# An antibody Fv against the thioredoxin-like protein Clot

The target was the thioredoxin-like protein Clot from Kingdonia uniflora.

Target sequence: MPLKIVDATLSTFDQVFEKFKSENKPKFILFLADKNPSTNLSWCPDCVDAEPVIYKKLEASSDDLELLRAYVGDRPTWRNPHHPWRVDSKFKLKGVPTLVRWENDTINGRLEDHEAHIESKIDALLNGN

Starting Fv, numbered sequentially along each chain: VH: QVQLVESGGGLVKPGGSLRLSCVSSGFTFNTPYKSWVRQAPGGGLEWVANIVLIDGATYYVDSVKGRFTSSRDNTKNSLFLQLNSLRAEDTGIYYCTRLTISSDNWGQGTLVTVSS VL: DVVLTQSPLSLPVILGQPASISCRSSQSVLSDSGSIYLNWFQQRPGQSPRRLIYKISYRASGVPERFSGSGSGTDFTLEISRVEAEDVGIYYCMQQVSDVWTFGQGTKVEIK

Predicted starting complex, target first:
């Protein structure tokens, strides 16, 4: 199945996320550093490394799943310690990329920036482990 | 698996030129850039150059700026390093590398000898 | 420019015993992304280098658990908990903080 991807920025996240939560299918959120429009590359090297691996694994899944890509903003925005998703009691982001499984109105699995590129860990997250 | 194969090394006199090539094969995930790393005989590793694959932007160690030029041909999975105005201190094994944040691929290296 | 200084440069070791290598950075290696891209590489005799550790303390794929990394600020350490014969070679710290990367001088590990 083609991977269904919905994009959100800081300004659109609340509206996108409410609709995303209402979907009755496996749901994942990928928090990413913004991309330079001219190169289409994230400013964060960990995101550049992880994205193709994540998409490959999600696309290969037999499940009809949905991915919300949440862009954290530019470097100054992200490095602010009061960044909304750093201080958010649900997400408490520490780095990008961060890949979470959203199930039963909560985070039910999480890969941090140093592990989001690891195929076996992505597989475990997809399987609910 | 990913393979990197360097070629173009050889013996050259000071002031001479060489062109190094690197052909990559096998599936890799999206890689923002490729690199050249060299090692003098009996010496340590020195990063030489990066080239950003999408736009061709290049970065060099100071000691080779103005003398070395890296380029690529994405349609042939090929990376090049033009070595001009070679000096004795440029002697060494030149590796073509893929250095992500967490993983790495290295060729076998190609020997460049600069000697009168 | 970031200069990485390793100590010691030559390290004779005894099989089965621990070994430790220090790397000091001349300046911060905190990247614009907020991560510290400090790495350790191993080069066995006659071979190309390979990565052991990335981002201070994470082992690269296939690296034995006897290798561990630690550190903060500008001071970093690679440890081998129990040296094995195949650990002979040269070890390098390396930073990937910006578009200009640097290696330490290398530490040659030999069996006594």
């Amino acid at each position: 199945m083609p991977l269904k991807i919905v994009d959100a920025t800081l300004s659109t996240f609340d509206q996108v996320f409410e609709k995303f939560k209402s979907e009755n299918k496996p749901k994942f959120i990928l928090f990413l550093a913004d991309k330079n429009p001219s190169t289409n590359l994230s400013w964060c090297p960990d995101c550049v490394d992880a994205e193709p691996v994540i998409y490959k694994k999600l696309e290969a899944s037999s499940d009809d799943l949905e991915l919300l890509r949440a862009y954290v903003g530019d470097r100054p925005t992200w490095r602010n310690p009061h960044h909304p998703w750093r201080v958010d009691s649900k997400f408490k982001l520490k780095g990008v990329p961060t890949l979470v499984r959203w199930e039963n109105d909560t985070i039910n699995g999480r890969l941090e920036d140093h592990e989001a590129h690891i195929e076996s860990k992505i597989d475990a997250l997809l399987n609910g482990n | 698996q990913v393979q990197l194969v360097e070629s173009g090394g050889g013996l050259v006199k000071p002031g001479g030129s060489l062109r190094l090539s690197c052909v990559s094969s096998g599936f890799t995930f999206n890689t923002p850039y490729k690199s050249w790393v060299r090692q003098a005989p009996g010496g340590g590793l020195e990063w030489v150059a990066n080239i950003v694959l999408i736009d061709g932007a290049t970065y060099y160690v100071d000691s080779v700026k103005g003398r070395f030029t890296s380029s690529r041909d994405n349609t042939k999975n090929s990376l090049f390093l033009q070595l001009n105005s070679l000096r004795a201190e440029d002697t060494g094994i030149y590796y073509c590398t893929r250095l992500t944040i967490s993983s790495d691929n290295w060729g076998q290296g190609t020997l460049v000898t600069v000697s009168s | 420019d970031v200069v990485l200084t390793q100590s010691p440069l030559s390290l004779p070791v005894i099989l089965g015993q621990p070994a430790s290598i220090s790397c000091r950075s001349s300046q911060s290696v905190l990247s614009d992304s907020g991560s510290i891209y400090l790495n350790w590489f191993q080069q066995r005799p006659g071979q190309s280098p390979r990565r052991l550790i990335y981002k201070i303390s994470y082992r690269a794929s296939g690296v034995p658990e006897r290798f561990s990394g630690s550190g903060s600020g500008t001071d970093f350490t690679l440890e081998i908990s129990r040296v094995e014969a195949e650990d002979v070679g040269i070890y390098y710290c390396m930073q990937q903080v910006s578009d200009v990367w640097t290696f330490g001088q290398g530490t040659k590990v030999e069996i006594k």

Every structure and binding effect described here was computed, and none was measured.

## CDR-L1 and CDR-H1

The first mutant, light D32P, was predicted to lose binding relative to the starting design. Light Asp32, in CDR-L1, had rested against target Arg75, a natural partner for a carboxylate. Proline removed the charge and would constrain the backbone, but the mutant could not be placed reliably enough to separate those effects.

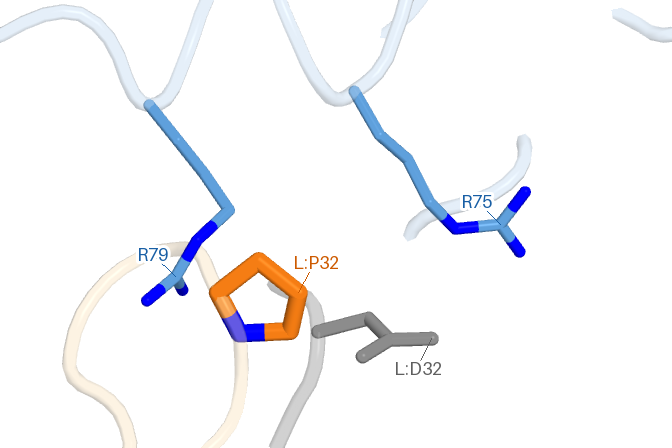
Light D32P overlaid on the earlier design's pose near target Arg75 and Arg79, with the old side chain gray, the new one orange and target residues blue. Dashes in these pictures mark polar contacts in a single prediction; only those that persist from model to model count as bonds in the text.

Light D32Y came out as probably far looser than the incumbent, still the starting design. Its pose was also uncertain. Proline and tyrosine have little in common beyond being neutral, which suggested that the acid beside target Arg75 mattered.

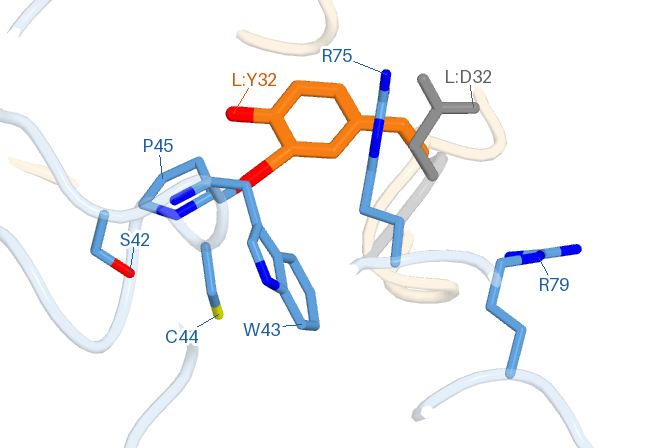
Light D32Y with target Trp43, Cys44, Arg75 and Arg79.

Predicted affinity following heavy P32Y was lower. Heavy Pro32, in CDR-H1, had made a nonpolar contact with target Val48. No dependable pose emerged with tyrosine, so the cause remained unclear.

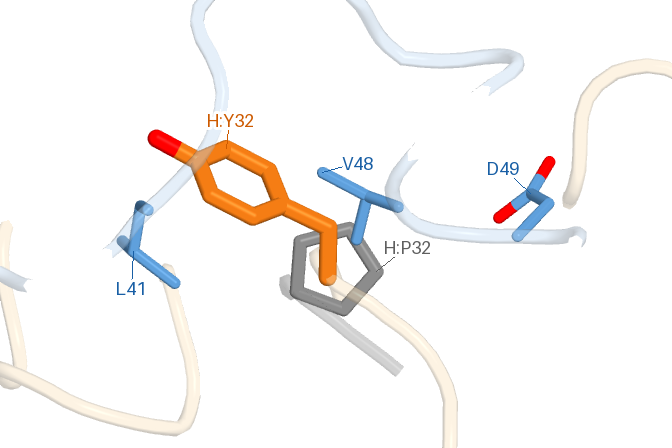
Heavy P32Y with target Leu41, Val48 and Asp49.

When the binder took on light Y37T, the modelled result was a large loss of binding. Light Tyr37, in CDR-L1, had lain against target Pro45 and Asp46 and hydrogen-bonded to the latter. Threonine keeps a hydroxyl but has much less reach, which may have mattered, though the complex was too uncertain to tell.

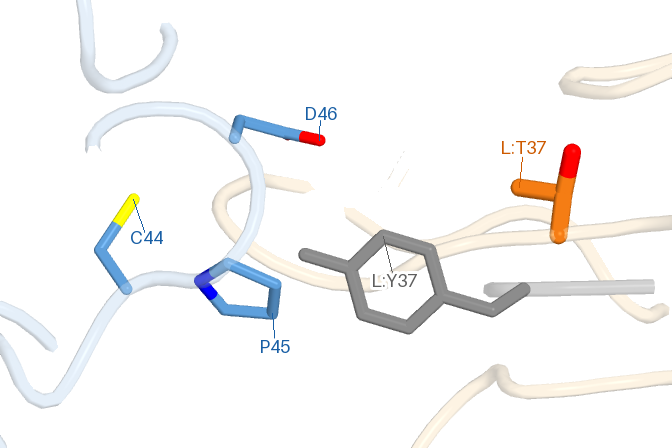
Light Y37T with target Cys44, Pro45 and Asp46.

## Opposite target His114 and His117

Heavy S102E was probably much looser than the incumbent. Heavy Ser102, in CDR-H3, had sat against target His117 and formed a hydrogen bond with it. The mutant gave no trustworthy pose; a longer, charged side chain plausibly did not fit where the small hydroxyl had.

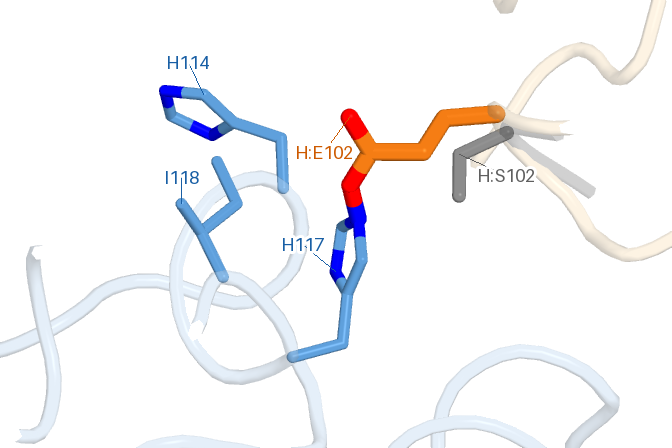
Heavy S102E with target His114, His117 and Ile118.

Computed affinity after light Y58Q fell sharply. Light Tyr58, in CDR-L2, had leaned on target His114, and glutamine offers no comparable flat ring for an imidazole to rest on. That was only an inference, since the mutant's placement was unresolved.

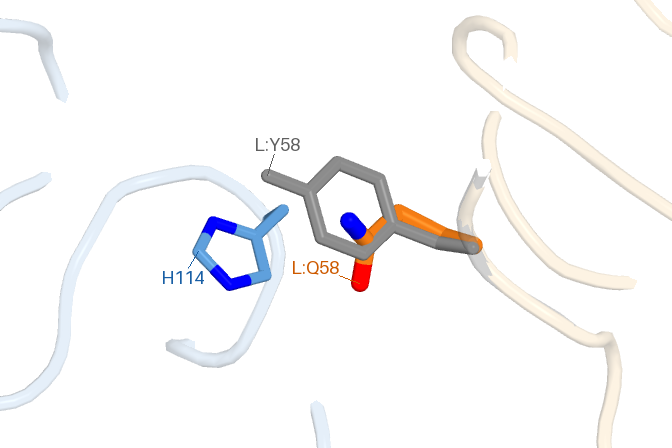
Light Y58Q overlaid on the earlier design's pose beside target His114.

## The target helix at Pro45 to Asp49

With heavy P32L, the prediction was essentially no change in binding. Where proline had packed against target Val48, leucine only grazed that residue and target Leu41. It suited the nonpolar surroundings but apparently gained no useful purchase, and the proline stayed.

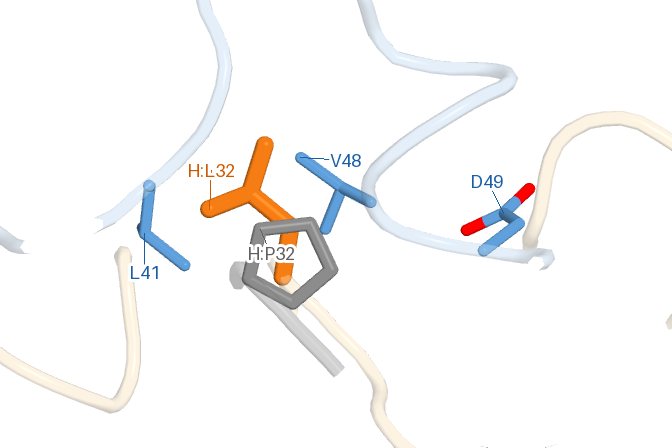
Heavy P32L with target Leu41, Val48 and Asp49.

Light Y37E was probably far tighter than the incumbent, and replaced it. The local contacts did not explain this: the tyrosine's packing on target Pro45 and Asp46 and its hydrogen bond disappeared, leaving a glutamate close to the like charge of target Asp46.

Elsewhere, heavy Pro32 gained contact with target Pro45 and Asp49, and heavy Tyr33 with target Pro45. Heavy Phe29 left target Lys56, heavy Ile101 left target Pro45, and light Lys55 lost its salt bridge to target Asp113. The benefit may have come from this reseating of CDR-H1 on the helix. Removing the ring was evidently not sufficient, given the threonine result.

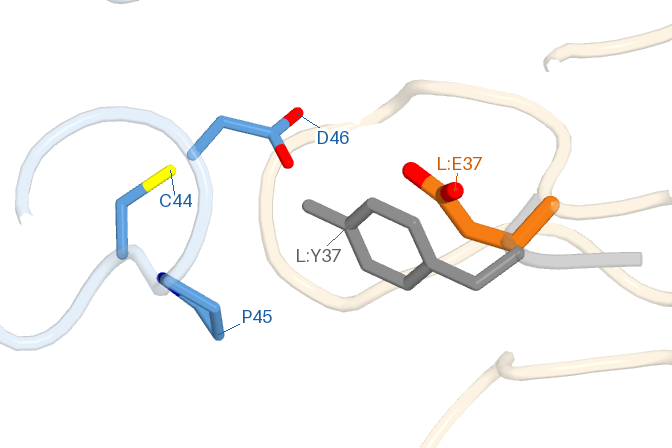
Light Y37E with target Cys44, Pro45 and Asp46.

Predicted affinity following heavy P32Y, now on the light Glu37 background, was higher, and this mutant became the incumbent. Proline had touched target Pro45, Val48 and Asp49. Tyrosine packed against target Leu41, Pro45 and Val48 and made a backbone hydrogen bond to target Asp49, while heavy Ile101 lost its own. Heavy Val52 also took over from heavy Leu53 against target Leu41.

A broad ring suits such a nonpolar patch, and unlike proline, tyrosine has a backbone NH to donate. Since the same mutation had fared worse in the starting design, its benefit depended on light Y37E, perhaps through the altered seating.

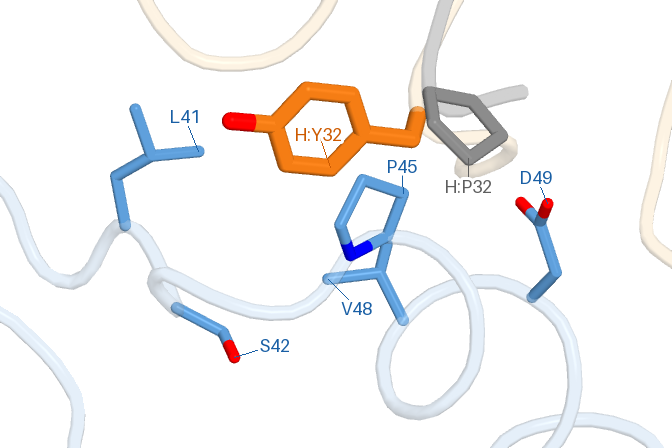
Heavy P32Y with target Leu41, Pro45, Val48 and Asp49.

## The light-chain framework and CDR-L3

Giving the binder light Y54W brought a large predicted loss of binding. Light Tyr54, a framework residue, had packed against target His114 and His117 and hydrogen-bonded to the backbone of the former. Tryptophan kept the packing but not the bond. Heavy Tyr32 also lost its bond to target Asp49, heavy Val52 its contact with target Leu41, and heavy Ser102 its packing on target His117.

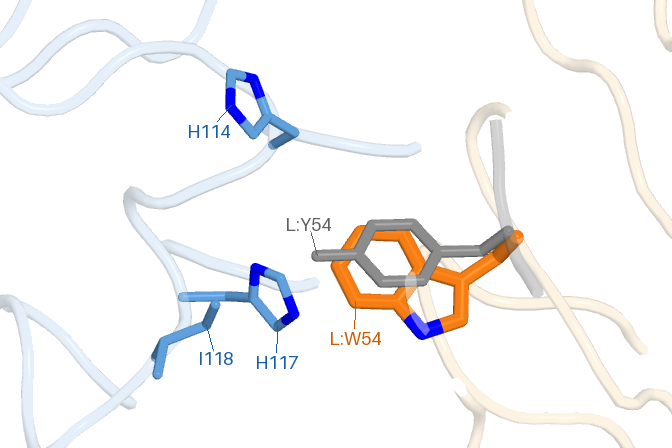
Light Y54W with target His114, His117 and Ile118.

Light Y54H was probably far looser than the incumbent. The smaller ring scarcely reached target His114 and made no backbone bond. Heavy Ser102 lost its hydrogen bond to target His117, and heavy Val52 again left target Leu41. With both a larger and a smaller ring disfavored, the site seemed to need tyrosine's particular reach and hydroxyl.

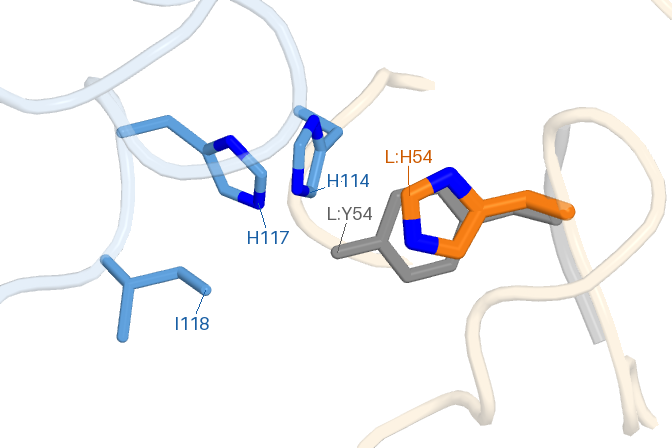
Light Y54H with target His114, His117 and Ile118.

Modelled affinity after light V97A was higher, and the mutation was carried forward. Neither valine nor alanine at this CDR-L3 position touched the target consistently, so the contacts offered no explanation. An indirect effect on loop shape or chain pairing was possible.

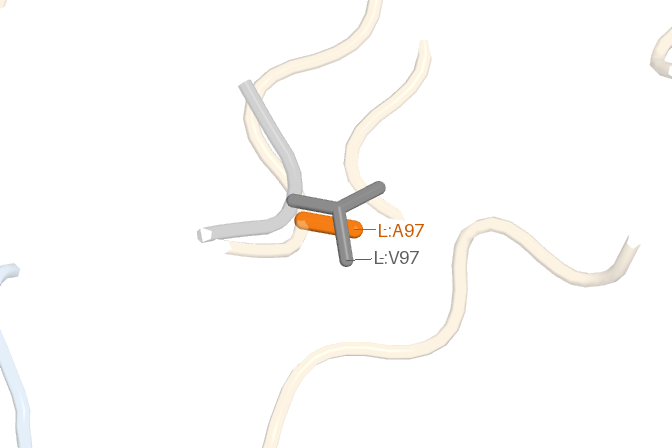
Light V97A, with no target residue close enough to be drawn.

## The heavy-chain loops and CDR-L2

Reverting with heavy Y32P produced a large computed loss of binding. Proline still met target Pro45 and Val48, but the backbone bond to target Asp49 went, as did the contacts of this position and heavy Val52 with target Leu41. Heavy Ile101 recovered its backbone bond to target Asp49, heavy Ile54 reached target Thr39, and light Ser33 touched target Cys44. These gains apparently did not compensate, supporting tyrosine's value on this background.

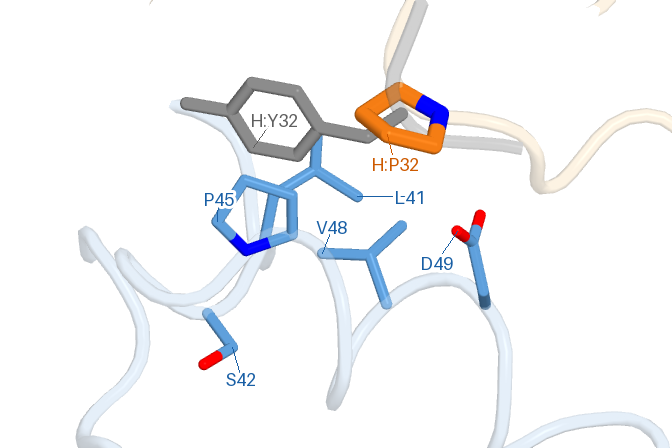
Heavy Y32P with target Leu41, Pro45, Val48 and Asp49.

Light Y58D was probably much looser than the incumbent. Aspartate kept contact with target His114 and even added a hydrogen bond that tyrosine had lacked. As with glutamine, the missing aromatic face was a likely cause; a hydrogen bond that competes with water can be worth little.

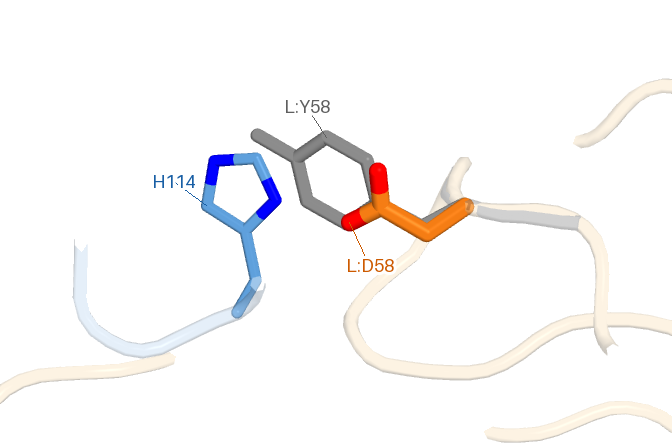
Light Y58D with target His114.

Predicted affinity following heavy S102Y was far lower. Tyrosine packed against target Asp49 and His117 but gave up serine's hydrogen bond to the histidine. Heavy Ile101 lost target Asp49 and light Tyr54 lost target His117, although light Lys55 regained its salt bridge to target Asp113. The ring seemed to crowd out its neighbors, which, like the glutamate result, argued for a small residue.

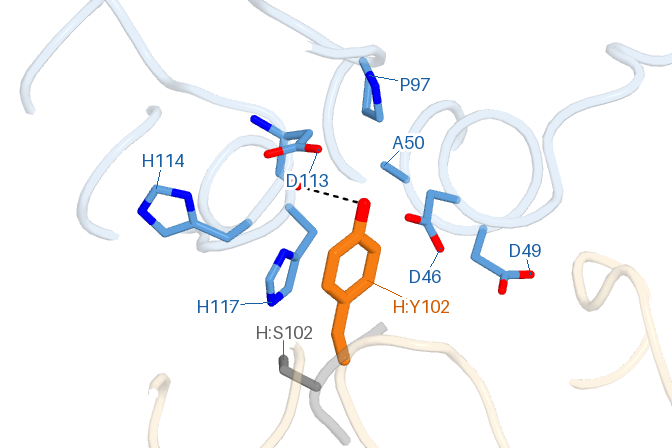
Heavy S102Y with target Asp46, Asp49, Asp113, His114 and His117.

When the binder took on heavy D55Y, the expected result was a loss of binding. Heavy Asp55, in CDR-H2, had only brushed target Leu41, whereas tyrosine lay against both it and target Thr39. Heavy Val52 lost its hold on that leucine, so the new packing may simply have displaced a more useful contact.

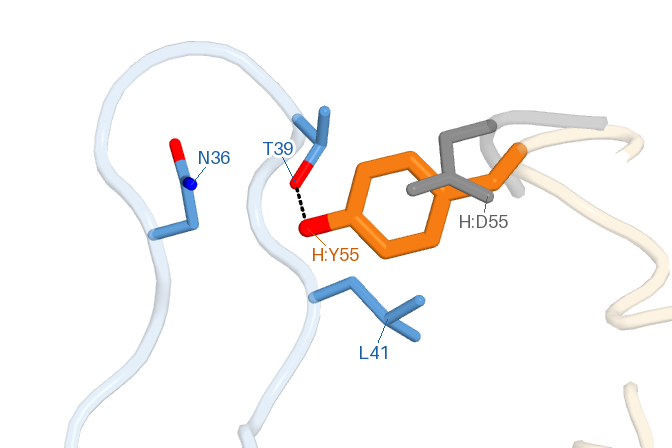
Heavy D55Y with target Asn36, Thr39 and Leu41.

Light Y58R was probably far looser than the incumbent. It removed the tyrosine ring from target His114, and no convincing pose was found. Neutral, acidic and basic replacements had now all fared poorly, pointing to the ring more than to charge.

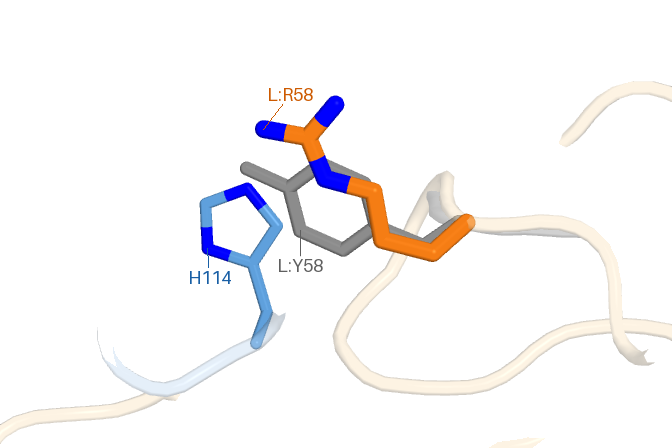
Light Y58R with target His114.

## What Clot wants from a binder

The best design combined heavy P32Y with light Y37E and V97A. It was predicted to bind far better than the starting Fv, with a confidently modelled interface.

Final sequence: VH: QVQLVESGGGLVKPGGSLRLSCVSSGFTFNTYYKSWVRQAPGGGLEWVANIVLIDGATYYVDSVKGRFTSSRDNTKNSLFLQLNSLRAEDTGIYYCTRLTISSDNWGQGTLVTVSS VL: DVVLTQSPLSLPVILGQPASISCRSSQSVLSDSGSIELNWFQQRPGQSPRRLIYKISYRASGVPERFSGSGSGTDFTLEISRVEAEDVGIYYCMQQASDVWTFGQGTKVEIK

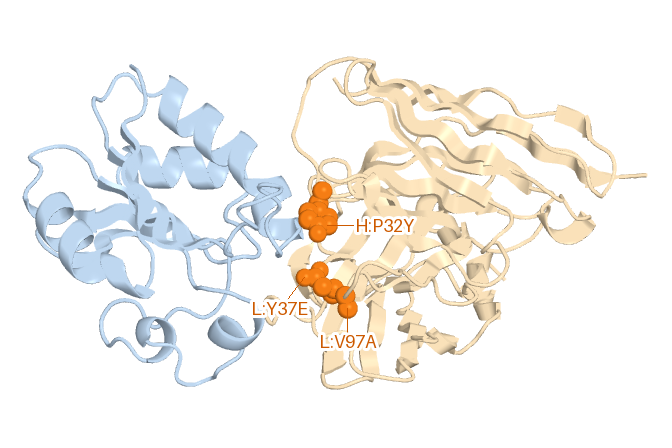
The final complex, with the target pale blue, the binder pale orange and the side chains that differ from the start as orange spheres.

On the patch formed by target Leu41, Pro45 and Val48, the predictions favored nonpolar cover from heavy Tyr32, helped by heavy Tyr33, Val52 and Ile54, with heavy Thr100 and Ile101 against target Asp49. The tyrosine at heavy 32 paid off only with glutamate at light 37. That glutamate and light Ala97 were both favored without a direct contact to account for them, so neither makes a general rule.

At target His114 and His117, the predictions favored tyrosine at light 54 for its backbone hydrogen bond, an aromatic ring at light 58 and a small hydroxyl at heavy 102. Complementary charges completed the final model: light Asp32 formed salt bridges with target Arg75 and Arg79, and light Lys55, never varied, with target Asp46.

The changes to avoid, on these predictions, were removing the acid at light 32, shortening light 37 to threonine, resizing the ring at light 54, trading the ring at light 58 for a polar side chain, and adding bulk at heavy 55 or 102.